Scientist: The target is a winged helix-turn-helix transcriptional regulator from Nocardia yamanashiensis, possibly just one domain: MPRRTYDHYCAVSRALDVIGDRWSLLVVRELSSGPRRYSDLFADLPGISTDMLATRLKELERDGILTRRKAGPRATTAVYELTDTGADLRPVLDTLSAWGTPLLGERRSTDAVRAHWFALPLGRALAAAHGPGIITVQIGDTALHYEITDAGITHHDGPAPTPDHELHLTLTEAIEIATGTGELADIAEPA

The starting design is a 65-residue minibinder: SEDKEDLFDRLFDAILSDDNDAAIELFEKLASQADSLEELIELYKSVTNLNPELADDLSKIIDRV

Structure prediction before any mutation:
């Protein structure tokens, strides 16, 4: 397929040549906490077609944003994961999430929701509330952990083995923190 | 089911690797597990949109289902 380009000598235009297609940044969002199988990505991108997902994965791989690898030495399936270049998009997603927060509005009954979609706003709240450390956050059945340093915040699949803090949130509490209608100190008060 | 999700993953992994023989074999396995003809036709469309060279082989599989 021919690559879509603006042919503008502009860094924003060049970035959009890579990530500006529908679904492209949302695929990056789904890989931000760890590698995923094709079916995992498909399940967490509701509304995408299988051929659109495959096309986006091929394009992002060609452009050096993600790679495919075997899930393990004897696995017959691949996992997809961000390259270092792709991982540099995490701060872009964080800024986009912050900008988009006022657009969220009230949750509609037809809206899909995934607990891990709140990883970025939760990370911002945790950075504001805590100094450096490792924090496990459980949102219903979904676990994430954060590593907070002077250099910034990363988030990862699953609980940390030895966290400095462990928080348990309902999905409702995570949404309230993400939208600014609840605060971490008020909602997730330690037991 | 687990087997169906594994076959689904392996099919699209094969397509993205340009491994036509594996893609045909995996499509056939998925066809034998399809819940409906509509499901199978949608999978056929997705695969052949990505790789039109597979259309003849995959249509033969559908015809015998």
């Amino acid at each position: 397929m021919p690559r879509r380009t603006y042919d503008h000598y502009c860094a924003v235009s060049r970035a959009l040549d890579v990530i500006g297609d529908r679904w492209s940044l949302l695929v990056v969002r789904e890989l931000s906490s760890g590698p995923r199988r094709y079916s995992d990505l498909f399940a967490d991108l509701p509304g995408i077609s299988t051929d659109m997902l495959a096309t986006r994965l091929k394009e992002l791989e060609r452009d050096g944003i993600l790679t495919r690898r075997k899930a393990g030495p004897r696995a017959t399936t691949a996992v997809y994961e961000l390259t270092d270049t792709g991982a540099d998009l995490r701060p872009v997603l964080d800024t986009l999430s912050a900008w988009g927060t006022p657009l969220l509005g009230e949750r509609r009954s037809t809206d899909a929701v995934r607990a891990h979609w709140f990883a970025l706003p939760l990370g911002r709240a945790l950075a504001a509330a805590h100094g450096p450390g490792i924090i496990t956050v459980q949102i219903g059945d979904t676990a994430l952990h954060y590593e907070i340093t002077d250099a910034g915040i990363t988030h990862h699949d699953g609980p940390a083995p030895t966290p400095d803090h462990e928080l348990h949130l309902t999905l409702t509490e995570a949404i309230e923190i993400a939208t600014g209608t609840g605060e971490l100190a008020d909602i997730a008060e330690p037991a | 089911s687990e087997d169906k999700e594994d076959l689904f993953d392996r099919l699209f992994d094969a397509i993205l690797s340009d491994d036509n023989d594996a893609a045909i074999e995996l499509f056939e396995k998925l066809a034998s597990q399809a819940d409906s003809l509509e499901e199978l036709i949608e999978l056929y469309k997705s695969v052949t949109n990505l790789n039109p060279e597979l259309a003849d082989d995959l249509s033969k599989i559908i015809d015998r289902v």

Where do they meet?

Colleague: The binder's first helix runs along the target, with Phe8 and Phe12 against target Tyr38 and Thr50, and Leu16 against target Ala54, Arg68 and Tyr80. Binder Asp9 and Asp13 make polar contacts, and the third helix meets target Thr50, Asp51 and Ala54. All structures and binding changes here are computed, not measured.

Scientist: Taking this design as the baseline, what does p.Leu16Trp/p.Leu50Lys do?

Colleague: Predicted binding is much weaker, and the candidate cannot be placed reliably. Both leucines originally touch target Ala54. A bulky ring or a new charge could disrupt that nonpolar contact, but their effects aren't separable.

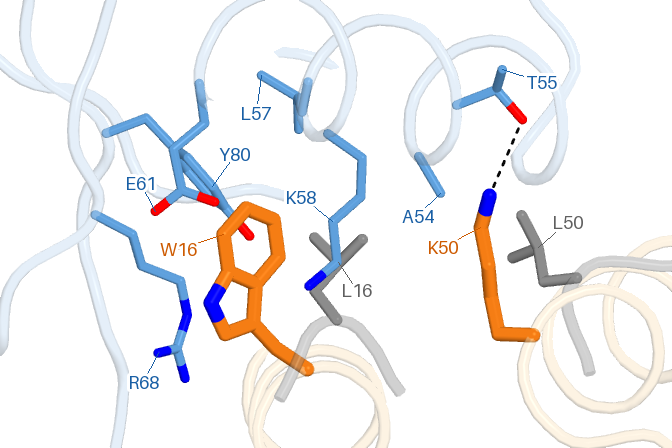
Mutations p.Leu16Trp/p.Leu50Lys near target Ala54, Arg68 and Tyr80, with old side chains gray, new ones orange and target residues blue. These views use one predicted model apiece and draw its polar contacts as dashes; the discussion ignores those that don't recur across predictions.

Scientist: What about p.Ser46Tyr?

Colleague: It is computed to be strongly unfavorable. Ser46, in the third helix, hydrogen-bonds to target Thr50, whereas tyrosine yields no dependable complex. There is probably too little room for a ring.

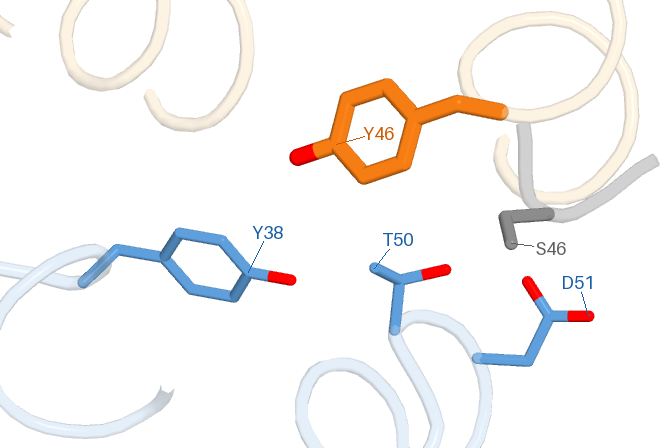
Mutation p.Ser46Tyr near target Tyr38, Thr50 and Asp51.

Scientist: And p.Asp9Ser?

Colleague: Predicted binding is essentially unchanged, so the baseline stays. Serine gives up the aspartate's salt bridge to target Arg37 but keeps hydrogen bonds to the backbone and side chain of target Ser39. Those bonds may matter more than the charge.

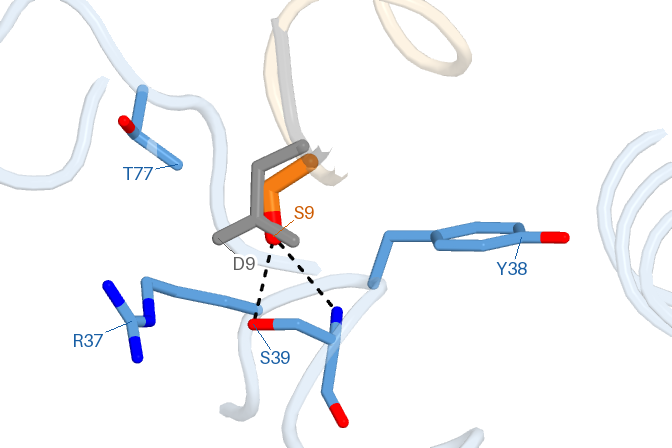
Mutation p.Asp9Ser near target Arg37, Ser39 and Thr77.

Scientist: How does p.Leu16Phe fare?

Colleague: It comes out behind in the prediction. The ring reaches target Leu57 and Lys58, but the backbone hydrogen bond to target Arg68 disappears, as do binder Asp13's bonds to Arg68 and Tyr80. The extra bulk may displace its polar neighbor.

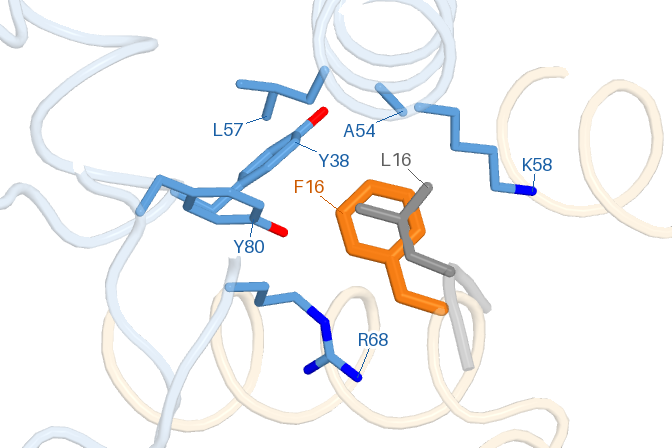
Mutation p.Leu16Phe near target Leu57, Lys58, Arg68 and Tyr80.

Scientist: What happens with p.Asp9Trp?

Colleague: That is expected to reduce affinity sharply, and no trustworthy arrangement emerges. Tryptophan presumably cannot fit between target Arg37, Ser39 and Thr77 or reproduce the Ser39 bonds that aspartate and serine make.

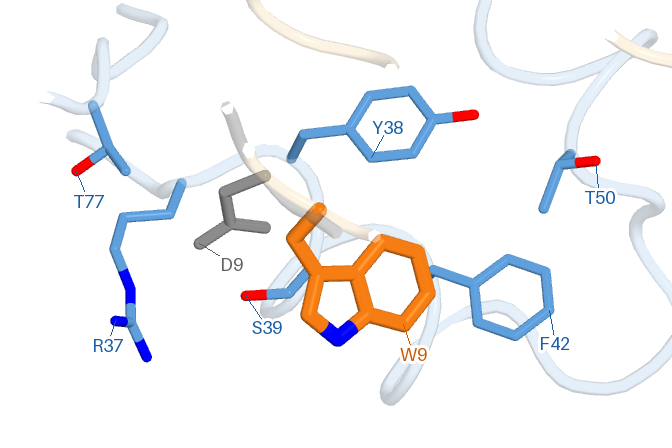
Mutation p.Asp9Trp near target Arg37, Ser39 and Thr77.

Scientist: And p.Arg10Ala/p.Phe12Ser/p.Leu16Tyr/p.Asn49Gly?

Colleague: This candidate is predicted to bind far more weakly, with its position unresolved. In the baseline, Arg10 touches target Thr76 and Thr77, Asn49 bonds to target Asp51, and Phe12 and Leu16 supply hydrophobic contact. With all of them altered, no single cause stands out.

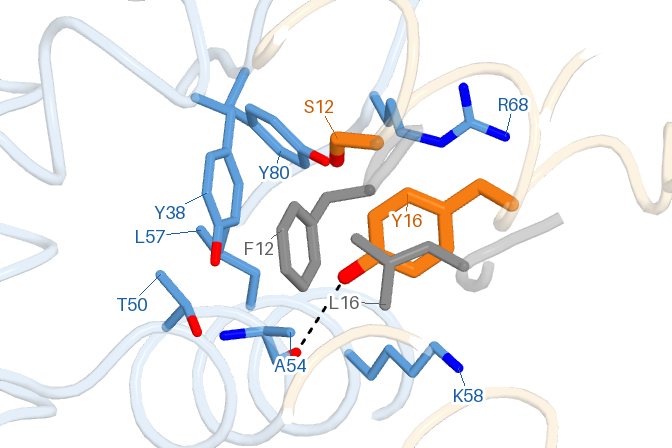
Mutations p.Phe12Ser/p.Leu16Tyr near target Tyr38, Thr50, Ala54 and Tyr80.

Scientist: What of p.Asp6Glu/p.Phe8Leu/p.Asp21Glu/p.Leu50Ile?

Colleague: The set is computed to be unfavorable. Leu8 loses phenylalanine's contacts with target Tyr38, Ser39 and Thr50, while Glu6 trades a salt bridge with target Arg37 for a hydrogen bond to Thr76. Ile50 keeps leucine's partners, and position 21 stays off the interface. Losing the ring is a plausible cause, though it isn't isolated.

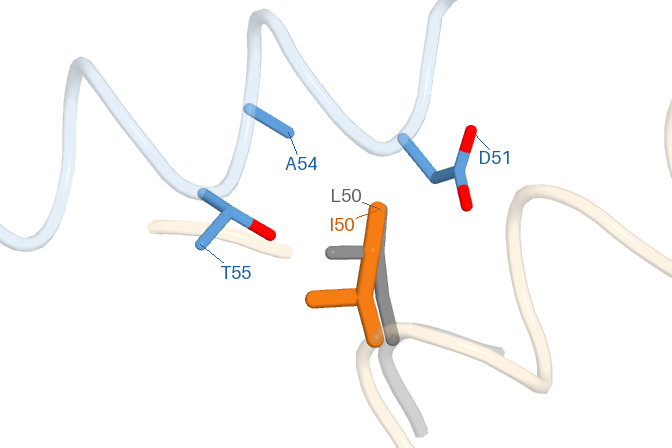
Mutation p.Leu50Ile near target Asp51, Ala54 and Thr55.

Scientist: How about p.Ser17Ala/p.Leu50Val?

Colleague: The pair comes out ahead in the prediction and becomes the baseline. Ala17 gives up serine's hydrogen bond to target Arg68, and Val50 still meets target Asp51 and Ala54. Binder Glu5 now bonds to target Ser39, and Phe12 reaches Ala54. The smaller side chains may let the helices settle differently, though neither earns the credit alone.

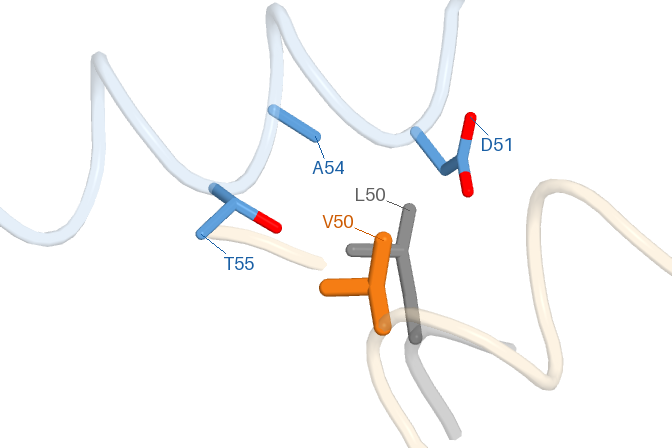
Mutation p.Leu50Val near target Asp51, Ala54 and Thr55.

Scientist: From there, p.Asp6Glu/p.Phe12Leu?

Colleague: Predicted binding is much weaker. Position 6 bonds to target Thr76 both before and after, while Leu12 keeps target Tyr38 but loses Ala54. Binder Asp9 also loses its packing against target Arg37 and Tyr38. I suspect leucine fills the space less well than a ring, although glutamate may contribute.

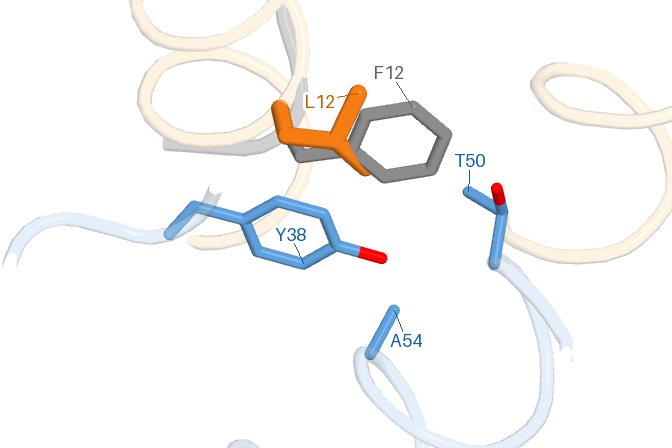
Mutation p.Phe12Leu near target Tyr38, Thr50 and Ala54.

Scientist: And p.Asp9Leu/p.Leu16Arg?

Colleague: It falls far behind in the prediction, without a credible docking arrangement. Leucine's side chain cannot make Asp9's bonds to target Ser39, and Arg16 would bring positive charge near target Lys58 and Arg68. Either could be enough.

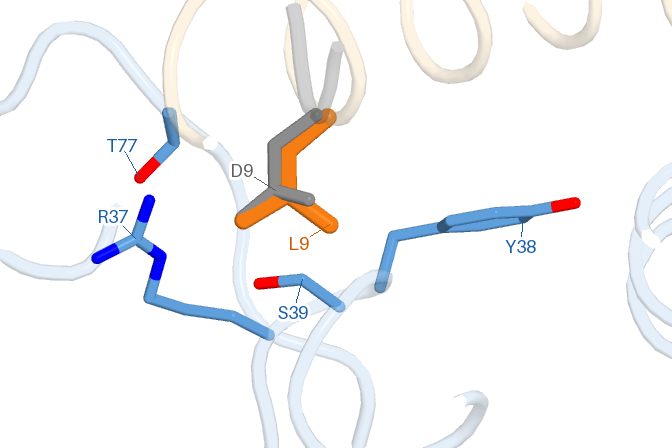
Mutation p.Asp9Leu, overlaid on the earlier design's pose, near target Arg37, Ser39 and Thr77.

Scientist: What does p.Leu16Ile do?

Colleague: It is expected to enhance affinity, and it carries forward. Isoleucine retains target Ala54, Leu57 and Tyr80 and adds Tyr38 and Lys58, although it loses Arg68 in this model. Binder Phe12 also regains target Thr50. Branching closer to the backbone seems to suit this hollow, without phenylalanine's bulk.

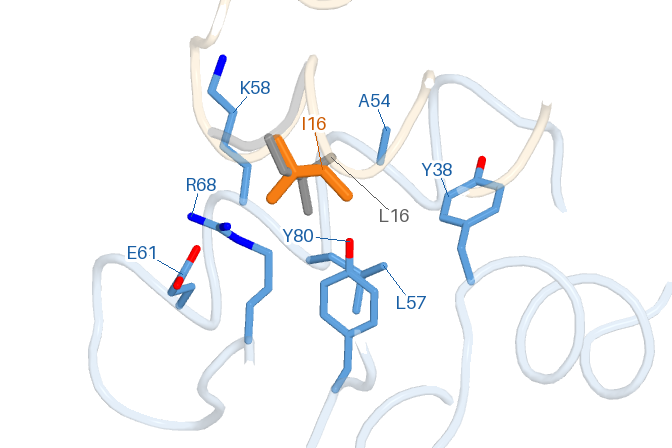
Mutation p.Leu16Ile near target Tyr38, Ala54, Leu57, Lys58 and Tyr80.

Scientist: What about p.Asp3Thr/p.Ala22Glu/p.Leu30Tyr/p.Ser46Gly?

Colleague: This candidate is predicted to bind more tightly and is the new baseline. Positions 3, 22 and 30 make no lasting target contact before or after. Gly46 loses serine's bond to target Thr50 and only grazes the surface, while binder Phe8 gains contact with target Ser39. Less bulk at 46 may allow a closer fit, consistent with the tyrosine result, but the other mutations could matter too.

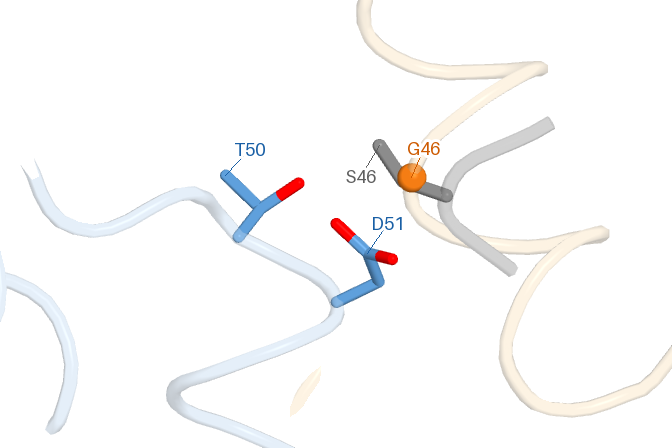
Mutation p.Ser46Gly near target Thr50 and Asp51.

Scientist: And p.Leu26Ala?

Colleague: It is computed to be favorable, so it joins the baseline. Neither residue at this second-helix position contacts the target. Elsewhere, binder Glu2 gains a bond to target Thr76 and Asp9 meets target Tyr38, while binder Arg10 leaves Thr76 and Thr77. The contacts don't clearly explain the gain.

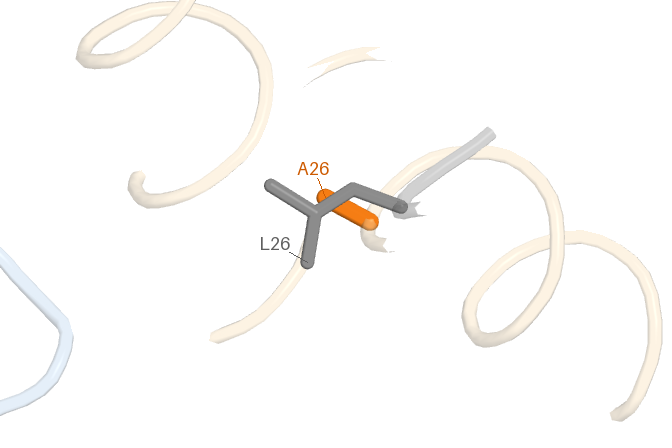
Mutation p.Leu26Ala, with no target residue near enough to draw.

Scientist: How does p.Asp13Leu compare?

Colleague: Predicted binding is far weaker. Aspartate hydrogen-bonds to target Tyr80 and the backbone of Ala78, whereas leucine merely rests against Ala78. Their sizes are similar, so the missing polar group is the likely reason.

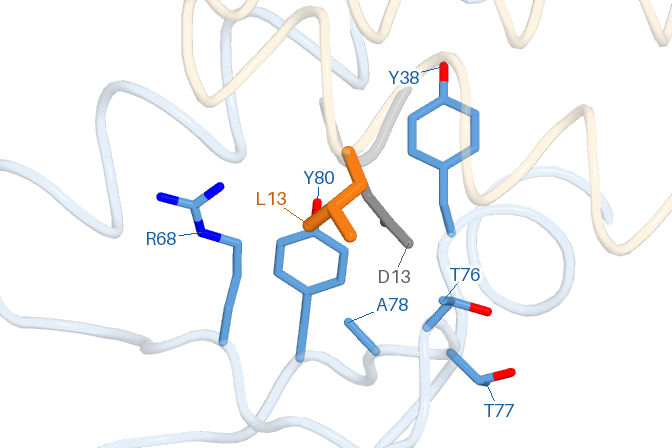
Mutation p.Asp13Leu near target Ala78 and Tyr80.

Scientist: And p.Glu2His/p.Ile16Gln/p.Ala17Glu/p.Val50Gln?

Colleague: Together they are expected to reduce affinity greatly. Glu17 forms a salt bridge with target Arg68, Gln50 bonds to target Asp51, Thr55 and Lys58, and Gln16 bonds to target Ala54's backbone. However, position 16 loses target Tyr38, Leu57 and Tyr80, His2 loses target Thr76, and binder Asp13 and Asp18 lose their links to Tyr80 and Lys58. The new polar bonds apparently cannot make up for those losses.

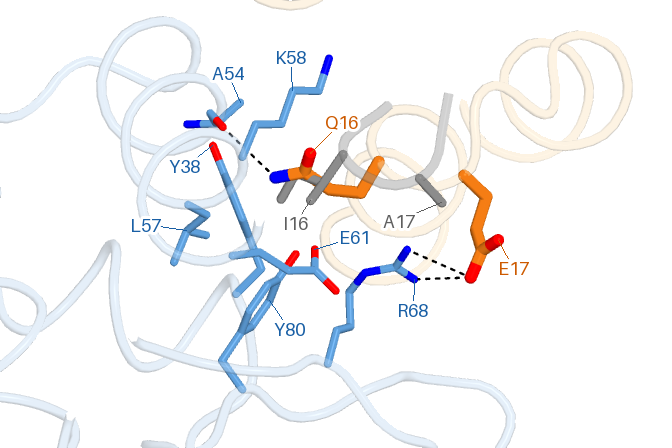
Mutations p.Ile16Gln/p.Ala17Glu near target Ala54, Leu57, Lys58 and Arg68.

Scientist: What happens with p.Ala17Ser?

Colleague: The prediction is about level, and alanine stays. Both residues only brush target Arg68, and serine doesn't recover its original hydrogen bond. This edge position seems to accept either.

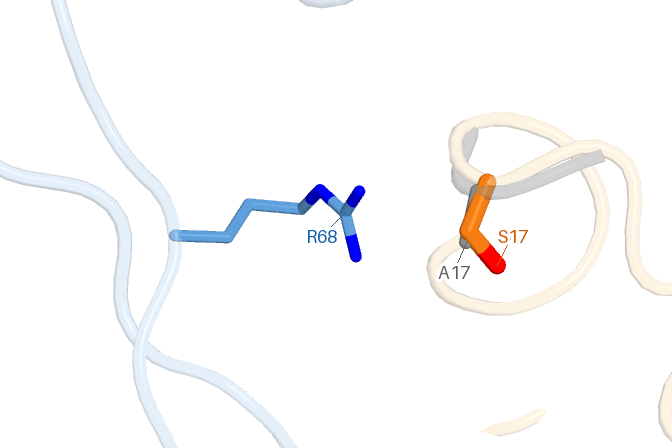
Mutation p.Ala17Ser near target Arg68.

Scientist: And p.Asp13Pro?

Colleague: It is computed to be very unfavorable. Proline touches target Tyr38, Ala78 and Tyr80 but, like leucine, loses aspartate's hydrogen bonds, which probably explains much of the cost. It may also distort the first helix, and binder Asp6 loses its salt bridge to target Arg37.

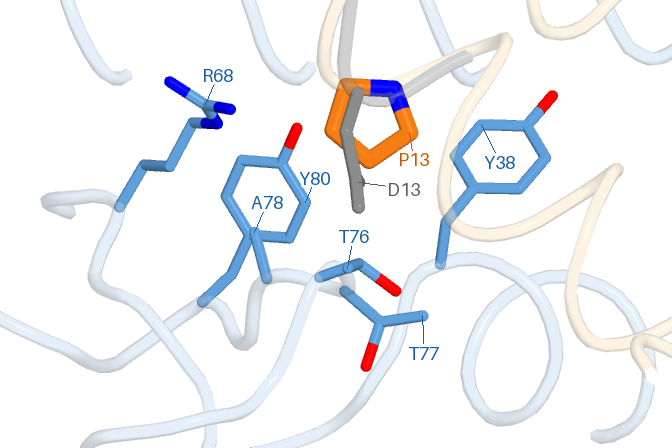
Mutation p.Asp13Pro near target Tyr38, Ala78 and Tyr80.

Scientist: What about p.Asp9Ala/p.Phe12Tyr?

Colleague: The candidate is predicted to bind much more weakly. Tyr12 keeps its packing and adds a hydrogen bond to target Thr50, but Ala9 loses the links to target Arg37 and Ser39, and binder Glu5 lets go of Ser39 too. Since serine is tolerated at 9, the lost Ser39 bonds look responsible, though tyrosine isn't tested alone.

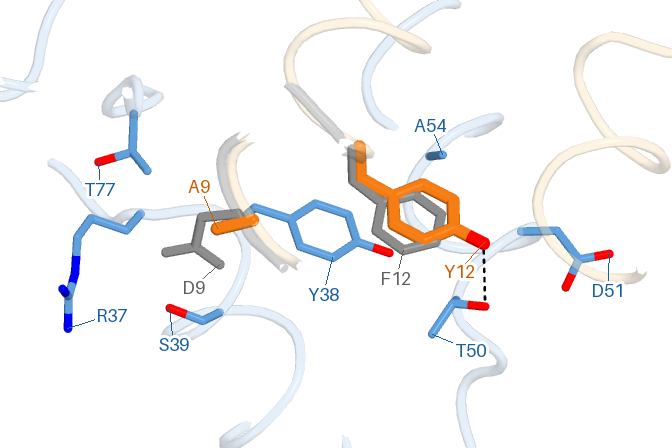
Mutations p.Asp9Ala/p.Phe12Tyr near target Arg37, Tyr38, Ser39 and Thr50.

Scientist: Which design is best overall?

Colleague: The baseline carrying p.Asp3Thr/p.Leu16Ile/p.Ser17Ala/p.Ala22Glu/p.Leu26Ala/p.Leu30Tyr/p.Ser46Gly/p.Leu50Val comes out far ahead of the start in the prediction, with a confidently modelled interface.

Its sequence is: SETKEDLFDRLFDAIIADDNDEAIEAFEKYASQADSLEELIELYKGVTNVNPELADDLSKIIDRV

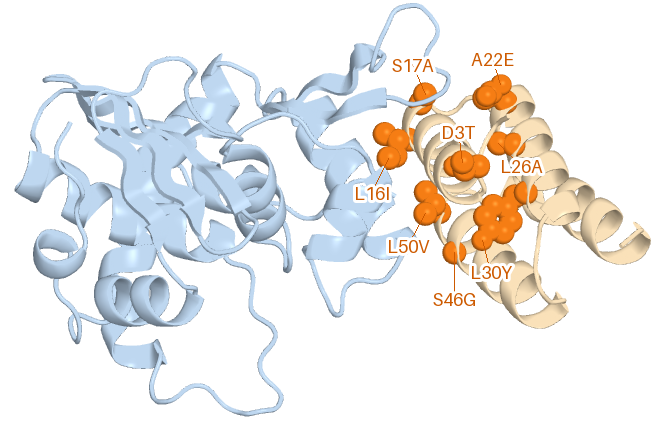
The final complex, with the target pale blue, the binder pale orange and side chains that differ from the start as orange spheres.

Scientist: So what does this target want from a binder?

Colleague: The predictions favor a first helix that combines hydrophobic packing with well-placed polar groups. Position 9 wants a small hydrogen-bonding residue, aspartate or serine, for target Ser39. Position 13 wants aspartate for target Ala78 and Tyr80. At 16, isoleucine fits best among target Tyr38, Ala54, Leu57 and Tyr80. Phenylalanines at 8 and 12 against target Tyr38 and Thr50, and small residues at 46 and 50, also appear favored, though that evidence comes mostly from combined mutations.

The predictions argue against large rings at 9, 16 and 46, against leucine or proline at 13, and against trading hydrophobic contact at 16 for extra polar bonds.